The target is RuvB, the ATP-dependent DNA helicase that drives branch migration at Holliday junctions. The sequence used here may cover only one domain of it.

Target sequence: MEQIDALGLDELDRAFLRTLVNVYDGGPAGIEAIAATLGEERDTLEDVVEPYLLQIGFVRRTKRGREVTKQACEHLGLKYPKKMDPALREHKSDAEQPELFEQDNQ

The binder is a nanobody (VHH), which starts as: QVQLVESGGGSVQAGGSLRLSCAASGYTSSIARMAWFRQAPGKGDERVAVILRSTGGTNYADSVKGRFTISQDNAKNTVYLQMNSLKPEDTALYYCASFEIPEGFGVKRNWGQGTQVTVSS

The site on the target has a loop portion, including I4, D5, A6, L7, G8 and D10, and a helical portion, including D13, D47, V48, P51, Y52, Q55 and I56. It therefore mixes hydrophobic side chains with acidic ones. Numbering runs sequentially along each chain and follows no antibody scheme. All structures and effects described here come from computation, not from experiment.

In the starting nanobody, A32 and R33 of CDR1 lie against target Y52. In CDR2, L52 rests on target P51 and Y52, and T55 hydrogen-bonds to the backbone of target D47. CDR3 covers the target's D5 to G8 stretch, Q55 and I56 with its residues F99, I101, V107 and R109. Framework R47 forms a salt bridge with target D10. Each mutant is built on the best design so far, called the template, and compared with it.

The double change R33N/I101H, within the nanobody's binding region, is predicted to strongly disfavor binding. In the template, R33 forms a salt bridge with target D13 and hydrogen-bonds to the backbone of target G8 and V48, while I101 leans on target Q55 and I56. The mutant cannot be placed reliably on the target. Asparagine lacks arginine's charge and reach, and histidine is more polar than isoleucine, so either change could be responsible.

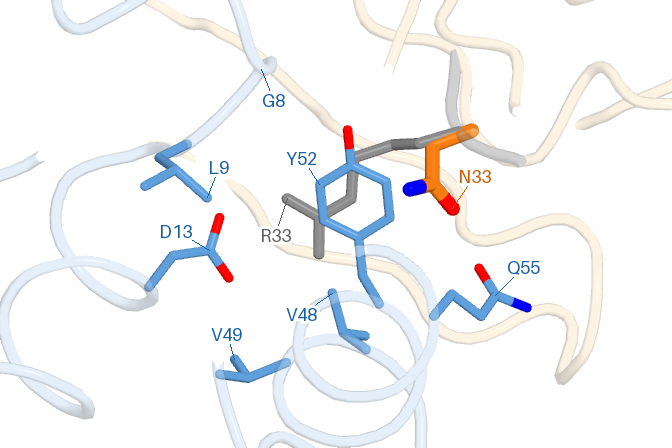
R33N is laid onto the template's pose near target G8, D13, V48 and Y52, with the old side chain gray, the new one orange and target residues blue. Dashes in these pictures mark polar contacts in a single prediction; the text counts only contacts that most of the models share.

Where R33Y/I101F is made, predicted affinity falls steeply. Again no dependable binding geometry emerges. Aromatic rings offer plenty of surface for packing, but tyrosine cannot replace the salt bridge to target D13, and either ring may be too bulky for its place. The starting design remains the template.

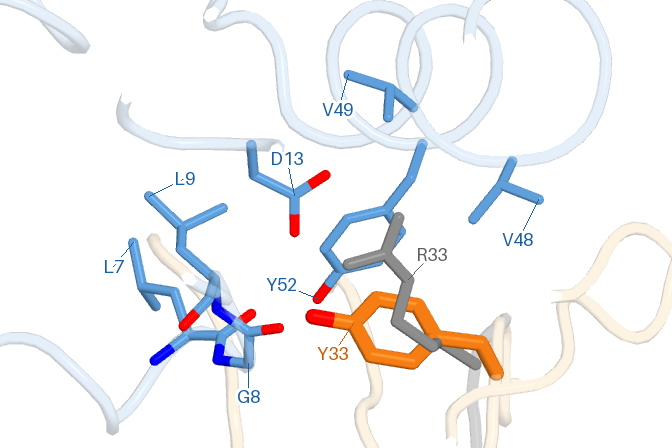
R33Y is laid onto the template's pose beside target G8, D13, V48 and Y52.

Relative to the template, R33K strengthens the modelled association. Lysine keeps the salt bridge with target D13, the hydrogen bond to the G8 backbone and the contact with Y52, giving up only the bond to the V48 backbone. Elsewhere, binder F99 gains contact with target I4. A reasonable inference is that this position needs a positive charge on a long, flexible side chain, and that arginine's extra hydrogen bond is dispensable. K33 is carried forward.

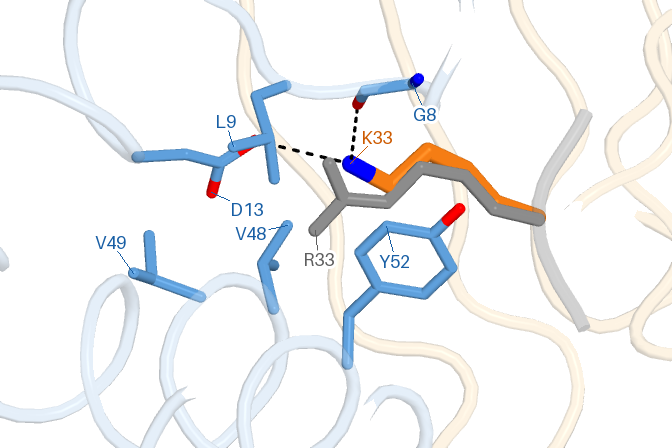
R33K is shown with target G8, D13, V48 and Y52.

R53P/F105G, which alters CDR2 and CDR3, is computed to favor binding. Neither position holds a lasting contact with the target before or after, so the contacts do not explain the gain. Proline restricts a backbone and glycine frees it, which makes an effect on loop shape possible. Both changes join the template.

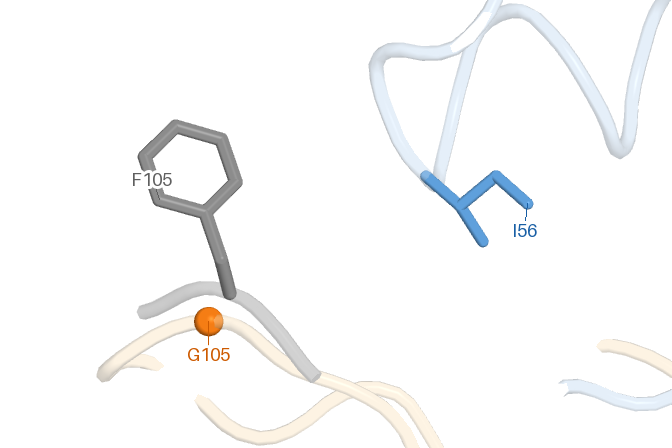
F105G is shown with target I56.

With R109L in CDR3, expected affinity slips. In this template R109 rests against target A6, which leucine only grazes. Binder R47 also stops packing against target D10, and new contacts from R47 to target I4 and from F99 to target Y52 apparently do not compensate. A long, positive side chain may suit this acidic target loop better than a shorter hydrophobic one. R109 stays.

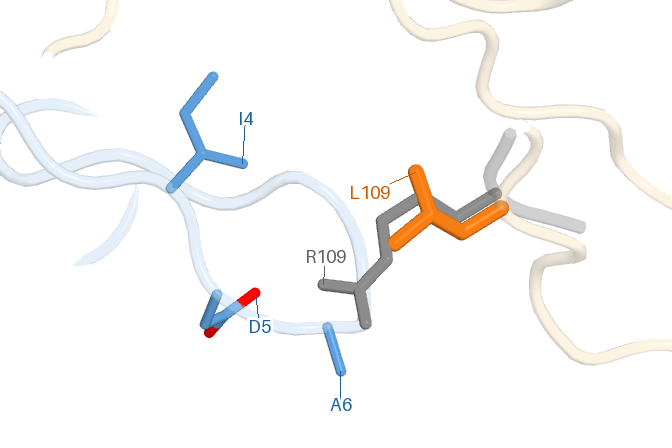
R109L is shown beside target I4, D5 and A6.

Compared with the template, G57F/R109P greatly weakens the predicted association. Binder G57, in CDR2, sits just within reach of target D47 and V48, where a phenyl ring may find no room. Proline at 109 removes the side chain that meets target A6 and could distort CDR3. The mutant has no trustworthy modelled complex, and the two effects cannot be separated.

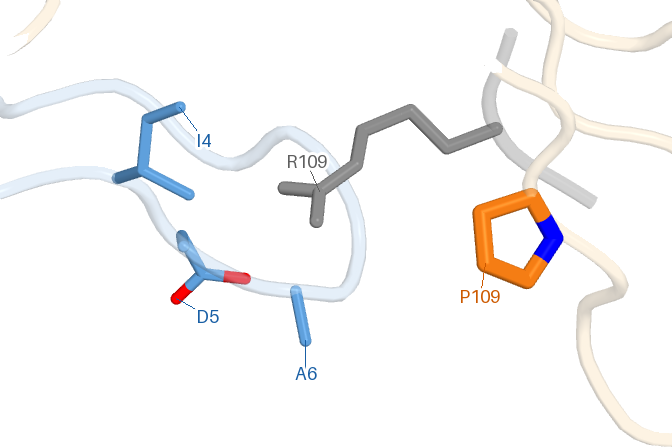
R109P is shown with target I4, D5 and A6.

The single change V107L in CDR3 disfavors binding in the prediction. Valine touches both L7 and I56 of the target, spanning the loop and helical portions of the site. Leucine keeps only L7, although binder F99 picks up target Y52. Since both side chains are hydrophobic, the difference probably lies in shape. V107 is retained.

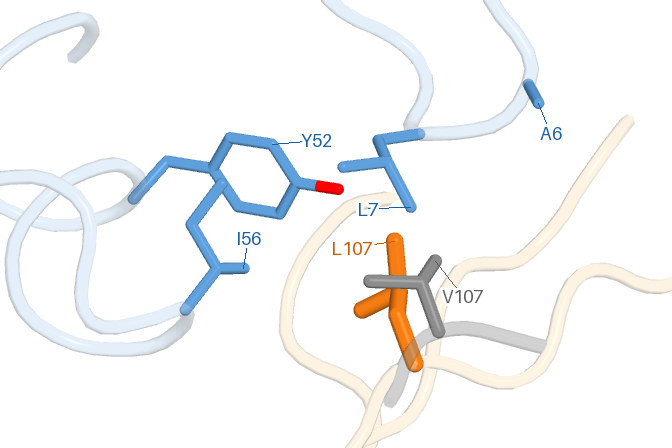
V107L is shown among target A6, L7, Y52 and I56.

When G57D is made, computed affinity drops sharply. The light contact of glycine with target D47 and V48 gives way to a complex that cannot be modelled with confidence. Aspartate would add bulk at a close approach and put a negative charge beside target D47, so crowding and repulsion are both plausible. Here a change at 57 is enough by itself for a large predicted loss.

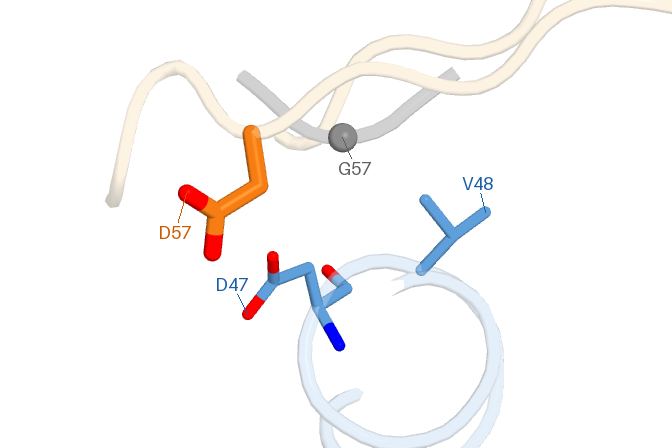
G57D is shown with target D47 and V48.

Relative to the template, A32R/V107L weakens the modelled association. Arginine at 32 keeps alanine's contact with target Y52 and extends to Q55, while leucine at 107 again loses target I56. Because V107L is unfavorable alone, we can conclude only that A32R does not rescue it. Neither change is kept.

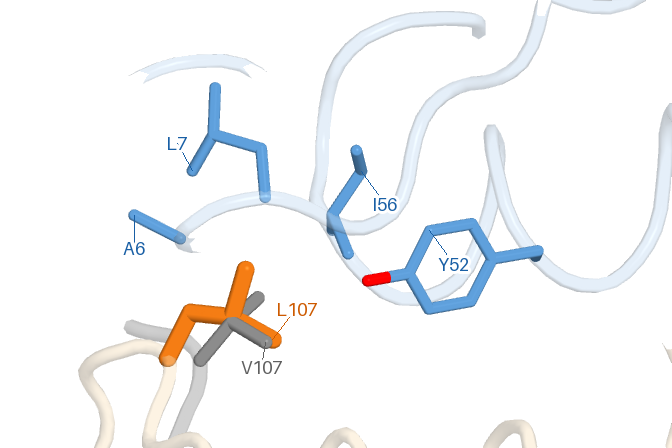
V107L, from the A32R/V107L mutant, is shown with target A6, L7, Y52 and I56.

A32Y/R109Y, which puts tyrosines in CDR1 and CDR3, is predicted to disfavor binding heavily. In the template, A32 meets target Y52 and R109 meets target A6, but the mutant finds no convincing placement. The ring at 32 may crowd target Y52, or the loss of arginine may loosen the hold on the target loop, or both.

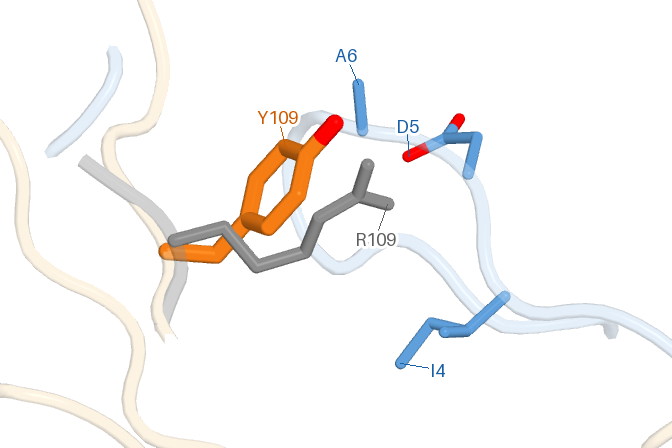
R109Y is laid onto the template's pose near target I4, D5 and A6.

Where S54F/N59Q is made in CDR2, predicted affinity declines. Serine at 54 brushes target Q55, whereas the larger phenylalanine finds no stable partner. Glutamine at 59 keeps asparagine's faint contacts with target L12, T44 and V48 and adds an equally faint one with D10. The extra size buys no firm packing, though such small differences do not clearly explain the loss. The template is unchanged.

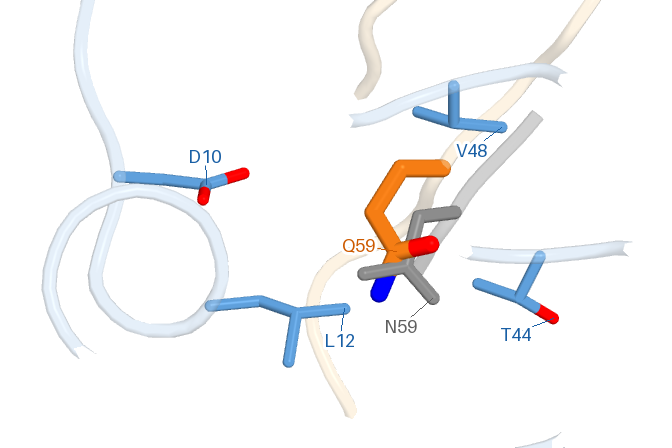
N59Q is shown with target D10, L12, T44 and V48.

Against the template, S54L/G57A greatly weakens the computed association. Leucine at 54 skims target Q55 much as serine does, while alanine at 57 presses on target D47 and V48, which glycine only just reaches. Closer contact need not be favorable: even a methyl group may push CDR2 out of position, or the loop may need glycine's backbone freedom. S54L could contribute, but all three mutants that replace G57 fare very badly.

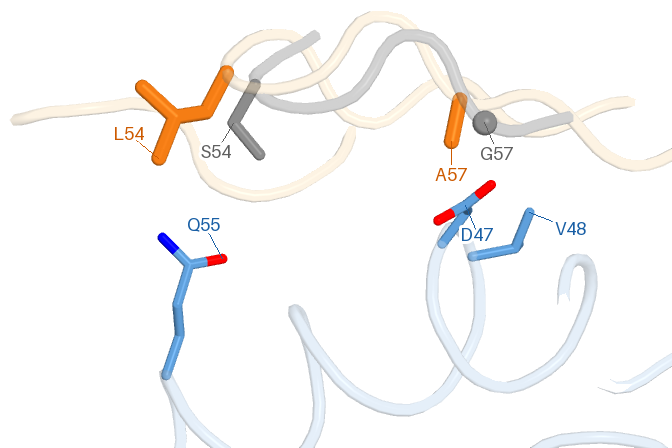
G57A and S54L are shown with target D47, V48 and Q55.

T58S/I101V, within the binding region, is expected to favor binding. Each change removes one carbon. Serine at 58 keeps threonine's marginal contact with target V48, and valine at 101 holds target Q55 while letting go of I56. With no contact gained, the reason is unclear, although smaller side chains might let the loops settle more comfortably. Both changes enter the template, and neither can be credited alone.

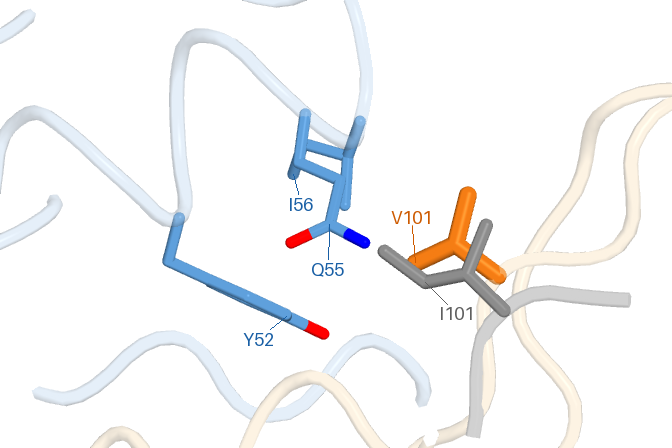
I101V is shown with target Y52, Q55 and I56.

With G104L/V107P in CDR3, modelled affinity slips. Position 104 has no persistent target contact in either form, and proline at 107 reaches target L7 and I56 as valine does. The differences lie elsewhere: framework D45 and W111 lose the contacts they make with target I4 in the template, while binder F99 gains target I4 and V101 gains target I56. This suggests that a stiffer CDR3 shifts how the nanobody sits. The mutant is set aside.

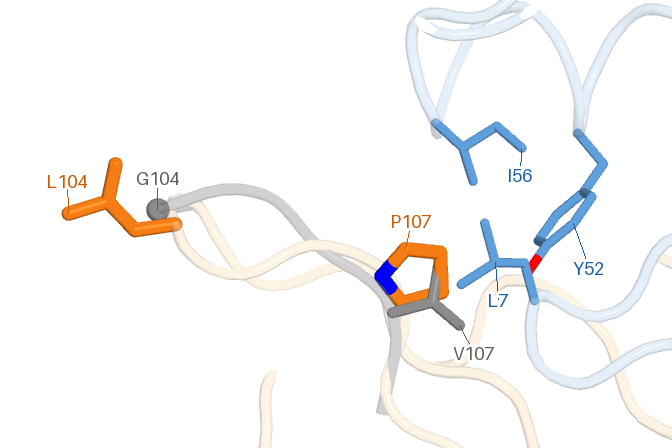
V107P and G104L are shown with target L7, Y52 and I56.

Relative to the template, S58T/F99Y leaves the predicted association about the same. Tyrosine at 99 covers target L7, G8 and Y52 just as phenylalanine does, and position 58 still only brushes target V48. Binder V101 loses its contact with target Q55. Unless the two changes offset each other, the added hydroxyl and the restored methyl both appear tolerated. The template keeps S58 and F99.

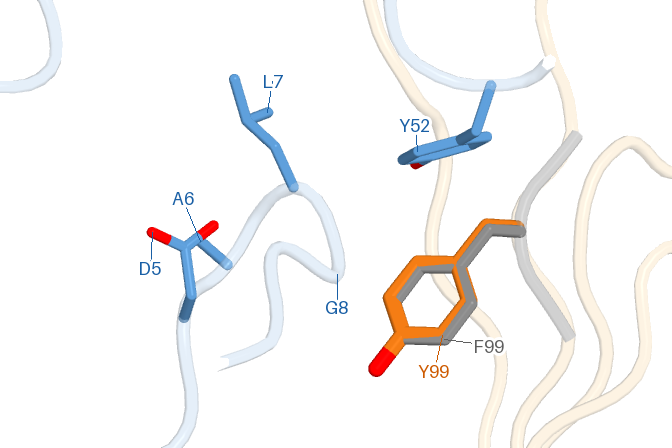
F99Y is shown with target D5, A6, L7, G8 and Y52.

V101I/R109V, both in CDR3, is predicted to disfavor binding. Isoleucine at 101 regains target I56. At 109, however, the template's arginine hydrogen-bonds to the backbone of target D5 and lies against A6, whereas valine loses that bond and scarcely reaches A6. Framework D45 and W111 also release target I4, although binder F99 gains it and N59 settles on target V48. Losing arginine is a likely cause, given the result for R109L, but V101I may share in it.

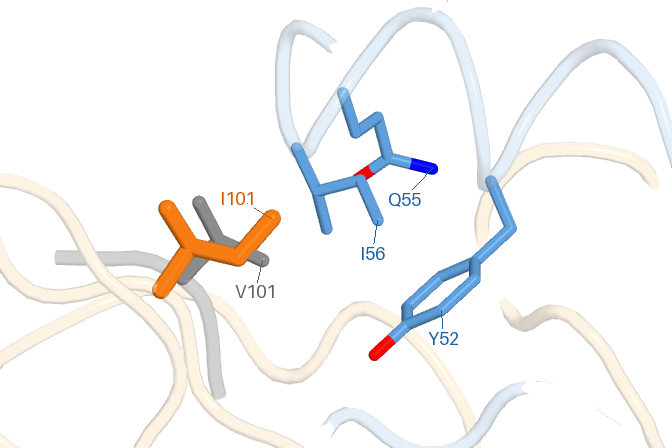
V101I is shown with target Y52, Q55 and I56.

The best design overall carries R33K/R53P/T58S/I101V/F105G. It is predicted to bind far better than the starting nanobody, with moderate confidence in the modelled interface.

Final sequence: QVQLVESGGGSVQAGGSLRLSCAASGYTSSIAKMAWFRQAPGKGDERVAVILPSTGGSNYADSVKGRFTISQDNAKNTVYLQMNSLKPEDTALYYCASFEVPEGGGVKRNWGQGTQVTVSS

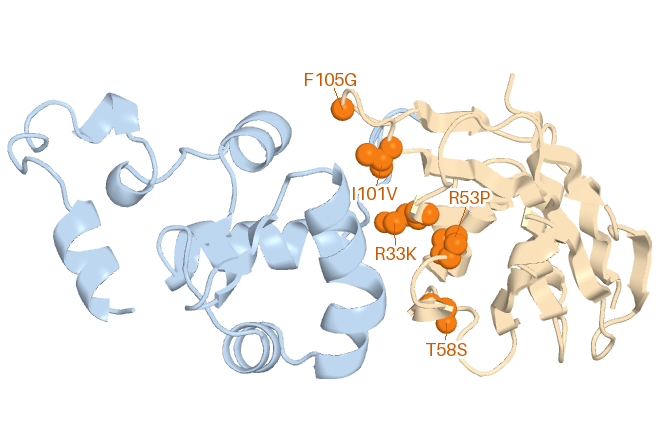
The whole final complex shows the target in pale blue and the binder in pale orange, with side chains that differ from the start as orange spheres.

The predictions favor a binder that meets this target's acidic residues with positive charges and its hydrophobic patches with closely fitting side chains. Lysine is the best residue tried at 33, where it pairs with target D13. Arginine is preferred at 109, against target D5 and A6, and framework R47 supplies a salt bridge to target D10. For packing, the models favor an aromatic ring at 99 over target L7, G8 and Y52, and valine at 107 between target L7 and I56. Small side chains at 32 and 101 appear sufficient against target Y52 and Q55. Binder L52 and T55 on the helical surface, and framework F37, D45 and W111 around target I4, complete the interface, though none of these is varied, nor is R47.

The predictions argue against replacing glycine at 57, giving up the positive charge at 33 or 109, and lengthening valine to leucine at 107. Aromatic rings at 32, 33 or 101 and large hydrophobic residues at 54 also look unpromising, although that evidence comes only from paired changes.